# Designing a minibinder for UDP-2,3-diacylglucosamine hydrolase

Our target was UDP-2,3-diacylglucosamine hydrolase from Gammaproteobacteria.

Target sequence: MRSFFISDLHLQASRPTIAEAFNSFVEKIVLEYQAEAAQLFILGDFFDAWVGDDEDDPFYTGIKNEVANFSKRGLNIFFQHGNRDFLVGEKFAEETGLTLIPEKHCINLEGEDTLLMHGDSLCVDDKEYMQFRQQVRNPAWQQQILQLPLEQRRAMAAQLREQSQSMNAMKAEDIMDVNEQEVEGVLQDAGVNTLIHGHTHRPAVHELSLKSGSARRMVLGDWDIYGWYICHDEHGLRLEKFTL

Starting binder: MSKEIIGIYKIKYAKVEAEKDKKTGKVILRIFLGKDGIYDEDNYAEFELDTTSPELMEAIAWAAARYIFS

In silico complex, binder last:
């Protein structure tokens, strides 16, 4: 079994080359390996924004059809929510054949128990973001927003994006990094020594010293200049990139 | 006046105002983005709704706040 991990593609219609790169990346996986012997984990922020599973714009429909095709060819695809696409729900999963996984998900990679997270919940020092996160991940909140007609959700998203671009307050230089004590906590709570996450746009492999022993935190990069991924095979876990 | 503000919801990053037109019964929601409780009063998103509630206005304010954190 070969395992591939990606996150933070931020797919959007204004950047179709990233969507094309995603298709080529997964096509290569399916062609080089038997699809049933491979699995793909999407650790959140696959979409730049997702306004609901009733989204039917041709750009998003094209992506859904591509993922559905890979699933039908036997590739096991797993999806974990990020801070941009937390409204992805069961209809999207059913249409694409992918499996939704919880915010903290443990897998076994040939004897190595590994924790998967998007990574935004590790940035606990950003108290305002953490308050925002708590609000928008509440199912009751999501149901209030999803009751608005699709056209209103789209129009609101488009107008707010335009407003935010006219306000300099929206231009952050860097995403806050993870809190080291929180990282140690989630590894200890899960009883594992390997964490894979994205979100921070700080691709790296970090060696950690826990009370229980050595551990490793592997961070995925965003898809902008490079396409970042992690691969697990007979050579172990490796952080890789390719030019977009 | 035939128009009346019937609700306001504020968070640090967004304000939502609901205005009812008494002649038509229609409600207009206006969404203002902001920072530190200061909102751009000259630039807003606007929507017509049949009804509104404090819970919906709160949900919309937090949906708008996403654009501060993106």
């Amino acid at each position: 079994m070969r395992s591939f991990f990606i996150s933070d593609l931020h797919l959007q219609a204004s950047r179709p080359t990233i969507a094309e790169a995603f298709n080529s990346f997964v096509e290569k996986i399916v062609l080089e390996y038997q699809a049933e012997a491979a699995q793909l984990f999407i650790l959140g922020d696959f979409f730049d924004a997702w306004v609901g599973d009733d989204e039917d714009d041709p750009f998003y429909t094209g992506i859904k059809n591509e993922v559905a095709n890979f699933s039908k060819r036997g590739l096991n695809i797993f999806f974990q929510h990020g801070n941009r696409d937390f409204l992805v729900g069961e209809k999207f999963a059913e249409e694409t054949g992918l499996t939704l996984i919880p915010e903290k998900h443990c897998i076994n990679l040939e004897g190595e128990d590994t924790l998967l997270m998007h990574g935004d919940s590790l940035c606990v020092d950003d108290k305002e973001y953490m308050q925002f996160r708590q609000q928008v991940r509440n199912p009751a909140w999501q149901q209030q927003i999803l009751q608005l007609p699709l056209e209103q959700r789209r129009a609101m998203a488009a107008q707010l994006r335009e407003q935010s671009q006219s306000m300099n307050a929206m231009k952050a230089e860097d995403i806050m990094d993870v809190n080291e004590q929180e990282v140690e906590g989630v590894l200890q709570d899960a009883g594992v020594n390997t964490l894979i996450h994205g979100h921070t746009h700080r691709p790296a492999v970090h060696e950690l010293s826990l009370k229980s022993g050595s551990a490793r935190r592997m961070v995925l990069g965003d898809w902008d200049i490079y396409g970042w991924y992690i691969c697990h095979d007979e050579h172990g876990l490796r952080l890789e990139k390719f030019t977009l | 006046m035939s128009k009346e503000i019937i609700g306001i919801y504020k968070i640090k990053y967004a304000k939502v105002e609901a205005e009812k037109d008494k002649k038509t019964g229609k409600v207009i929601l206006r969404i203002f983005l902001g920072k530190d409780g200061i909102y751009d009063e000259d630039n807003y998103a606007e929507f017509e709704l049949d009804t509104t509630s404090p819970e919906l206005m709160e949900a919309i304010a937090w949906a708008a706040a996403r654009y501060i954190f993106s």

Every structure and binding outcome here was predicted from modeled complexes, and none was measured.

## Trial 1: F47->L + A63->L

We began with the binder's F47, on a strand against target M156, and its helical A63, against target W141. The variant was predicted to bind more strongly than the starting design and became the current lead.

L47 kept M156 and added target Q152, while L63 reached beyond W141 to target I145 and M156. Leucine plausibly filled that hydrophobic patch better than alanine, though either mutation could have driven the gain.

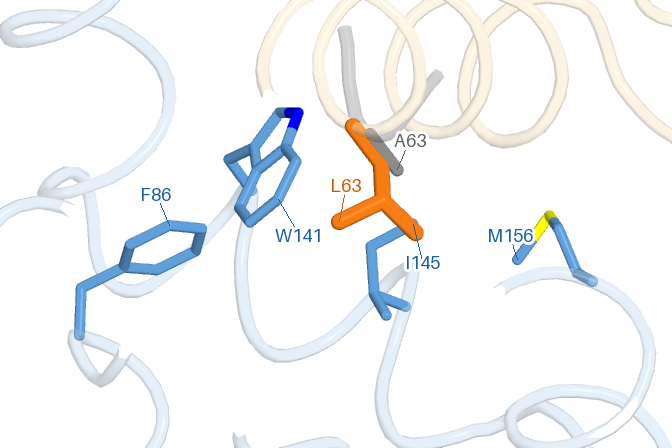
A63->L beside target W141, I145 and M156, with the old side chain gray, the new one orange and target residues blue. Here and below, any dashes link polar atoms that lie close in one sampled model; the text counts only contacts that most of the models share.

## Trial 2: E55->H + E58->H

On the binder's helix, E55 grazed target Q144, and E58 grazed target Q135 and W141. Modeling suggested that the variant lost much of its affinity.

It could not be placed reliably on the target. Such faint contacts hardly explain that, although histidines may have destabilized the helix.

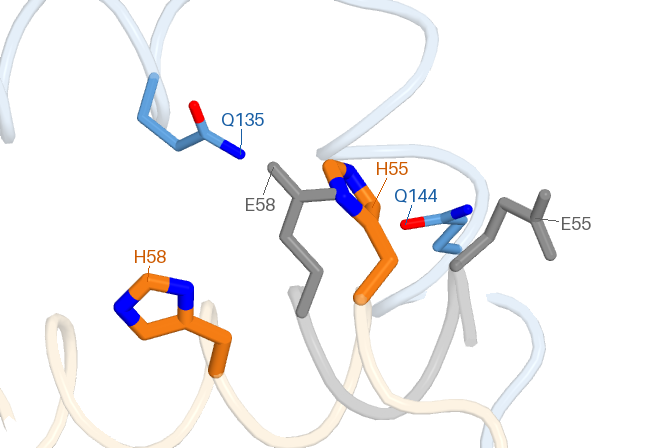
E55->H + E58->H near target Q135 and Q144.

## Trial 3: Y13->H + F69->D

The binder's loop residue Y13 hydrogen-bonded to target E128, while F69, just past the helix, rested against target E128, Y129 and F132. In prediction, this variant performed far worse than the current lead.

H13 made no lasting contact, and D69 lost the phenylalanine's packing and sat near target E173. Like-charge repulsion probably compounded the losses.

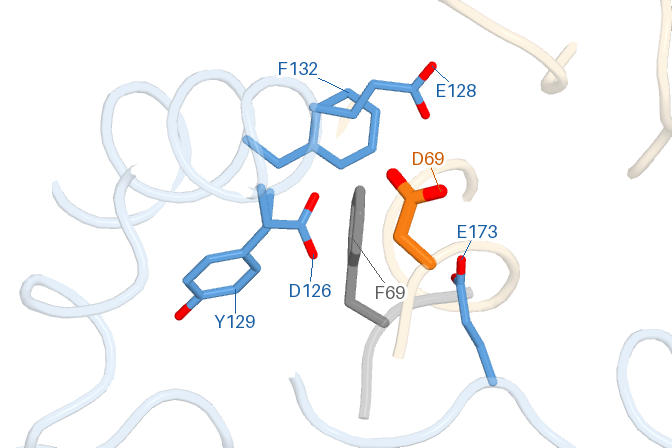
F69->D among target E128, Y129, F132 and E173.

## Trial 4: E58->D + A59->V

Back on the helix, E58 brushed target Q135 and W141. A59 nestled against target W141 and I145, with a backbone hydrogen bond to W141. The variant was predicted to be a far worse binder than the current lead.

No dependable complex emerged. Aspartate and valine both suit helices less well than the originals, and valine may have crowded W141.

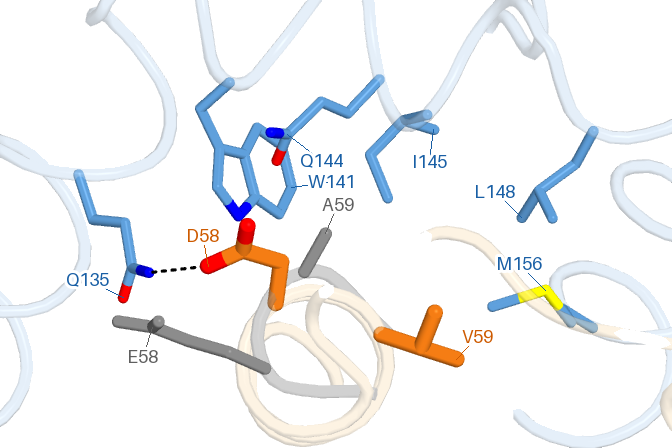
A59->V + E58->D near target Q135, W141 and I145.

## Trial 5: L49->Y + L63->V

The binder's strand residue L49 skimmed target L148 and Q152, while L63 met target W141, I145 and M156. This variant was expected to bind much more weakly than the current lead.

Its placement was uncertain. Valine may have been too short for the patch, or tyrosine too bulky for its position.

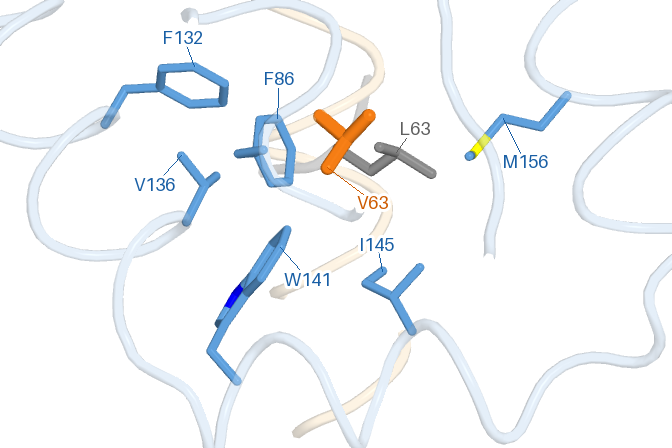
L63->V facing target W141, I145 and M156.

## Trial 6: L47->M + A59->E + I60->F

Here, binder L47 contacted target Q152 and M156, A59 lay against target W141 and I145, and I60 touched target M156. Modeling suggested a large loss of affinity.

There was no trustworthy pose to inspect. A charge at 59 and a ring at 60 could each have disrupted this close hydrophobic fit.

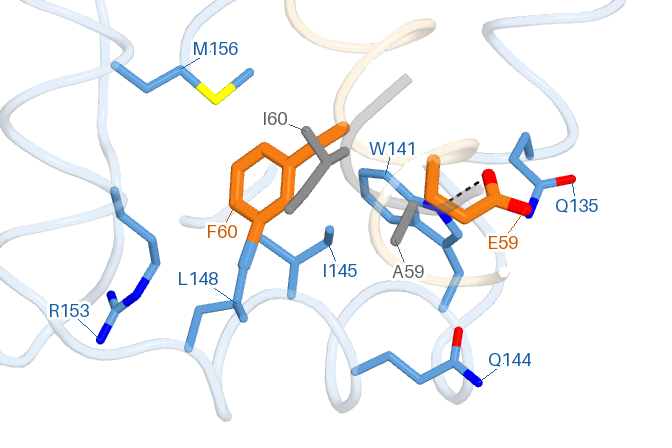
A59->E + I60->F near target W141, I145 and M156.

## Trial 7: E48->H + L56->E + A59->G

The binder's E48 made a backbone hydrogen bond with target Q152. On the helix, L56 leaned on target L148, and A59 on target W141 and I145. The variant's predicted performance fell far below the current lead's.

The binding arrangement was unresolved. Glutamate likely made a poor partner for L148, while glycine removed a packing methyl group and may have loosened the helix.

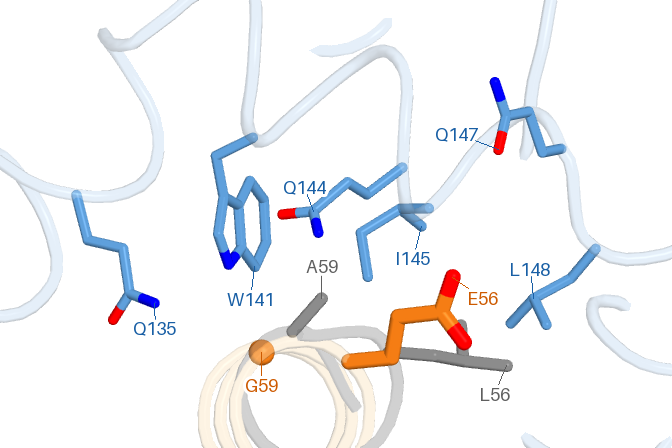
A59->G + L56->E near target W141, I145 and L148.

## Trial 8: W62->N + Y67->D

Next came the helix's aromatic residues: W62 lay across target Q131, F132, Q135 and W141, and Y67 against target L160 and R161. As modeled, this was a far worse binder than the current lead.

It found no convincing position on the target. Small polar side chains presumably could not replace the broad surfaces of the rings.

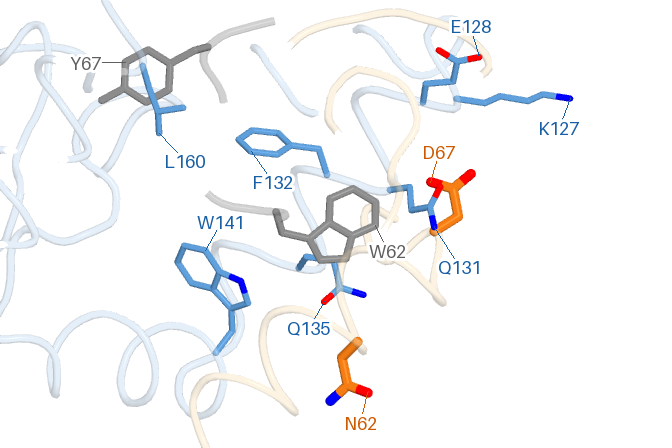
W62->N + Y67->D laid onto the earlier design's pose, with target F132, W141 and L160.

## Trial 9: K35->H + Y44->F

In the binder's loops, K35 sat near the similarly charged target K171, and Y44 lightly touched target Q159 and Q163. The variant was predicted to bind about as strongly as the current lead, which we kept.

H35 had no persistent partner, and F44 retained the light contacts. Apparently neither the lysine nor the tyrosine's hydroxyl mattered much.

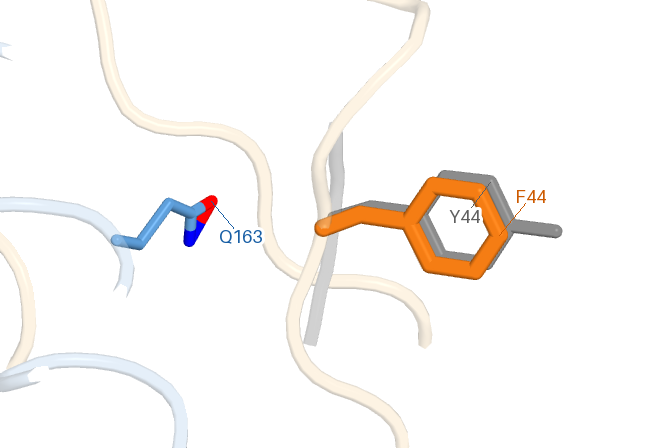
Y44->F beside target Q163.

## Trial 10: A59->V + Y67->V + S70->Y

Binder A59 adjoined target W141 and I145, and Y67 met target L160 and R161. The terminal S70 touched target I175 and made a backbone hydrogen bond with target N83. Modeling suggested that affinity dropped sharply.

The complex could not be modeled reliably. Valines may have strained the helix while sacrificing the ring at 67, though the added terminal bulk could also have contributed.

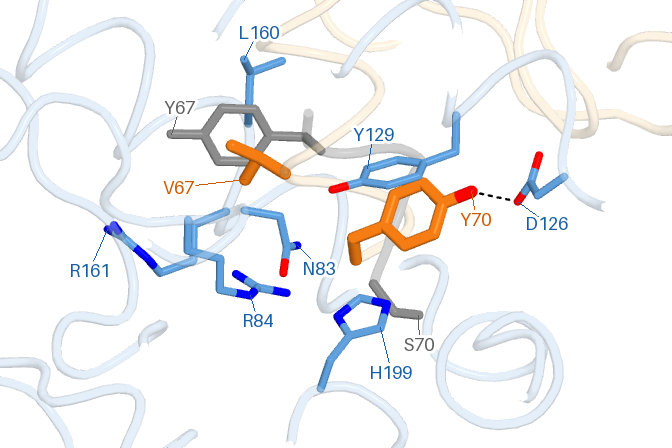
S70->Y + Y67->V near target N83, L160 and R161.

## Trial 11: F32->I + R66->Y

The binder's strand residue F32 grazed target Q163. On the helix, R66 hydrogen-bonded to the backbone of target D48 and lay against target F132 and R84, despite sharing R84's charge. This variant was predicted to perform worse than the current lead.

I32 lost contact. Y66 bonded to target N83's backbone instead and added packing with N83 and F86, but binder I31 and L33 both lost target L160. The new contacts apparently did not repay the losses.

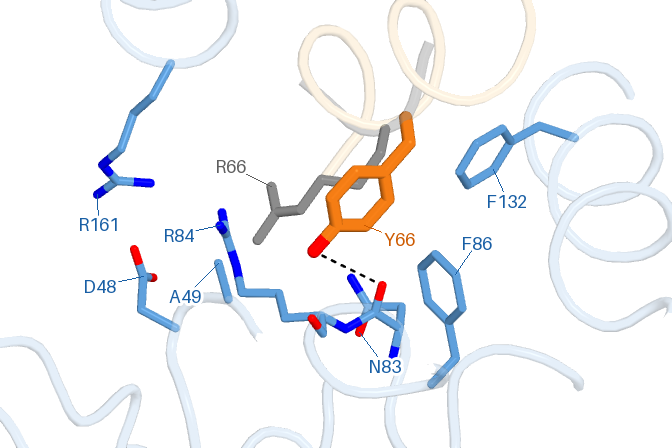
R66->Y among target D48, N83, R84, F86 and F132.

## Trial 12: K12->P + T51->S + S53->T

These mutations all fell in binder loops. K12 formed a salt bridge with target E128, T51 had no regular partner, and S53 brushed target Q144. The variant was predicted to be a better binder and became the current lead, carrying all three forward.

P12 gave up the salt bridge, S51 stayed clear of the target, and T53 still brushed Q144. The contacts did not explain the gain. Proline may have stiffened its loop, but it was never tested alone.

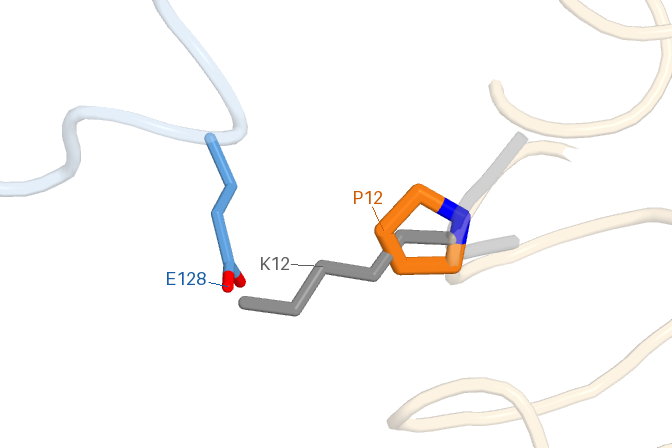
K12->P near target E128.

## Trial 13: L33->Y + L47->H + F69->I

On the binder's sheet, L33 contacted target L160, Q163, S164 and M167, and L47 met target Q152 and M156. F69 rested on target E128, Y129 and F132. The variant was expected to bind more weakly than the current lead.

Y33 traded packing against L160 for a hydrogen bond to its backbone. H47 left Q152, touched target A155 and bonded to target Q159, while I69 kept the same partners. The hydrogen bonds may not have compensated for burying more polar groups.

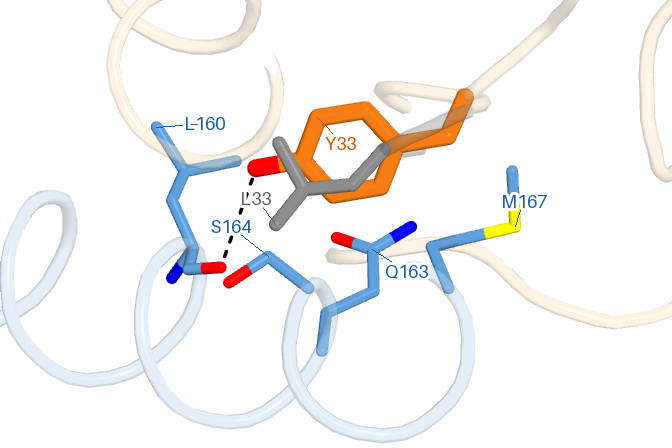
L33->Y beside target L160, Q163, S164 and M167.

## Trial 14: I31->L + L47->M

Both binder strand residues touched target M156, with I31 also meeting target L160, and L47 target Q152. Modeling suggested that the variant lost affinity.

Those contacts survived, and M47 even added target L148. However, binder I60 shifted from M156 to L148, and A45 lost its backbone hydrogen bond with target Q163. Side-chain shape seemed to matter even among similar hydrophobic residues.

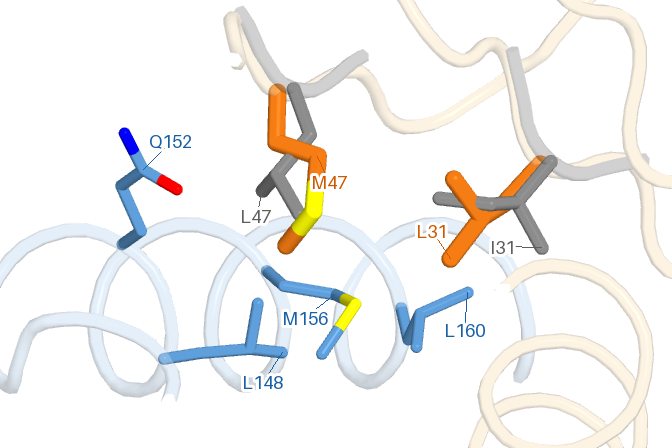
L47->M + I31->L near target L148, Q152, M156 and L160.

## Trial 15: Y44->I + E48->Q + I60->V

Binder Y44 skimmed target Q159 and Q163, E48 had its backbone bond with target Q152, and I60 touched target M156. Predicted performance was far worse than the current lead's.

Q48 and V60 kept their partners. I44 settled against target L160 and Q163, while binder I31 lost L160 and L33 lost both. The sheet may have shifted into a poorer fit.

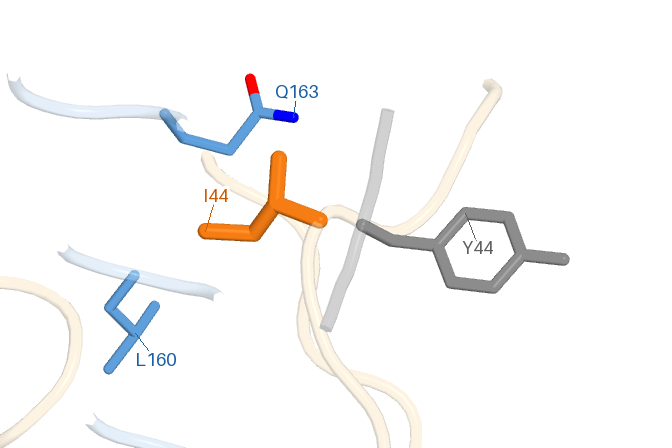
Y44->I beside target L160 and Q163.

## Trial 16: L33->A + N43->T + R66->E

Binder L33 covered target L160, Q163, S164 and M167, and loop residue N43 made a backbone hydrogen bond with Q163. R66 bonded to target D48's backbone, near target R84 and R161. The variant was predicted to be a far worse binder than the current lead.

A33 and T43 kept only glancing contacts, and E66 lost the D48 bond, lying against target F86 and V136 instead. Any relief from charge repulsion was seemingly outweighed by lost packing and hydrogen bonds.

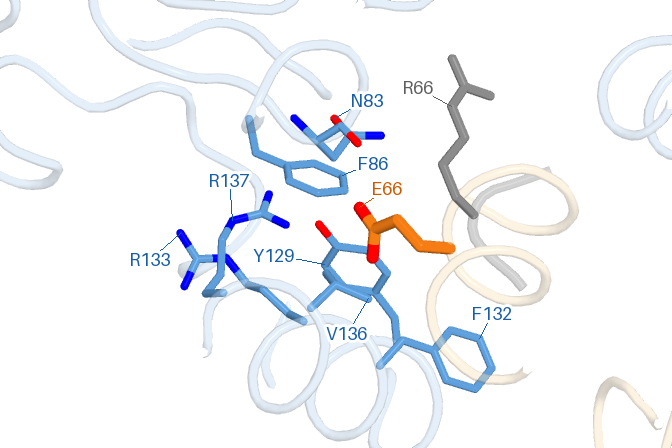
R66->E near target F86, F132 and V136.

## Trial 17: L33->Y + L63->A + Y67->N

Binder L33 and Y67 shared target L160, with L33 also spanning Q163, S164 and M167, and Y67 touching R161. L63 met target W141, I145 and M156. This variant was predicted to bind much more weakly than the current lead.

Y33 hydrogen-bonded to L160's backbone and N67 to S164, but neither retained the packing against L160. A63 only grazed W141 and L160, and binder R66 lost its bond to target D48. Polar contacts again seemed a poor exchange for hydrophobic ones.

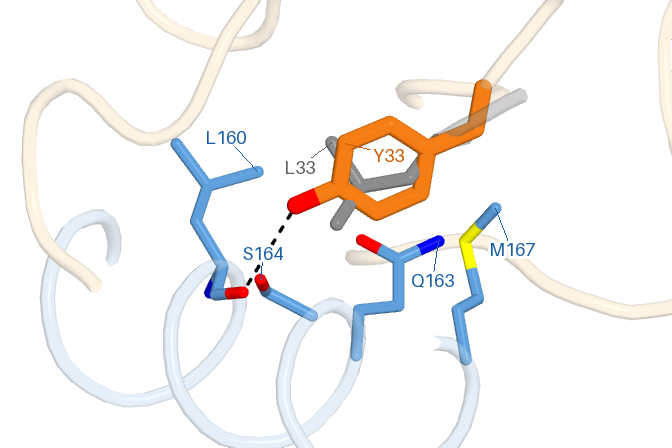
L33->Y near target L160, Q163, S164 and M167.

## The final design

The best design came from trial 12 and carried K12->P + F47->L + T51->S + S53->T + A63->L. It was predicted to bind far better than the starting design, with a confidently modeled interface.

Final binder: MSKEIIGIYKIPYAKVEAEKDKKTGKVILRIFLGKDGIYDEDNYAELELDSTTPELMEAIAWLAARYIFS

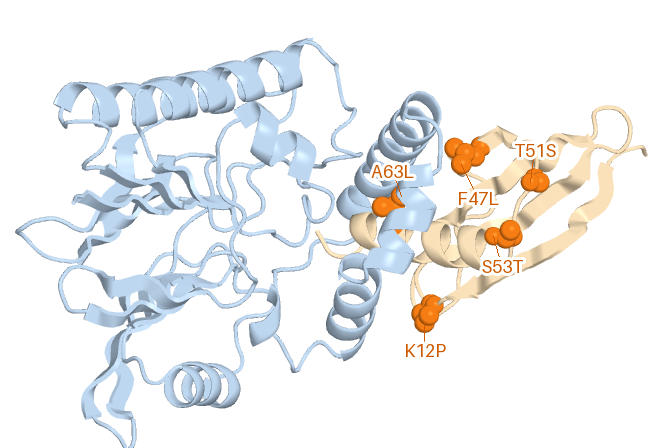
The final complex, with the target pale blue, the binder pale orange and the side chains changed from the start as orange spheres.

## What this target wants

Because mutations always came in groups, the lesson at each position is an inference. The predictions favored a closely fitted hydrophobic face. On the binder's helix, that meant L56 against target L148, a small A59 beside target W141, I60 against target M156, and L63 spanning target W141, I145 and M156. They also favored aromatic W62 and F69 around target F132, Y67 against target L160 and R161, and R66 reaching target D48's backbone despite nearby positive charges.

On the sheet, they favored I31, L33 and L47 along the target helix running from Q152 to M167, supported by backbone hydrogen bonds from binder residues 43, 45, 46 and 48. Some binder loop positions looked more forgiving, and the salt bridge from K12 was dispensable.

The predictions argued against shrinking the hydrophobic side chains, replacing A59, putting acidic residues at 56, 66, 67 or 69, and trading close packing for new hydrogen bonds. Even the peripheral E55 and E58 looked safer left alone.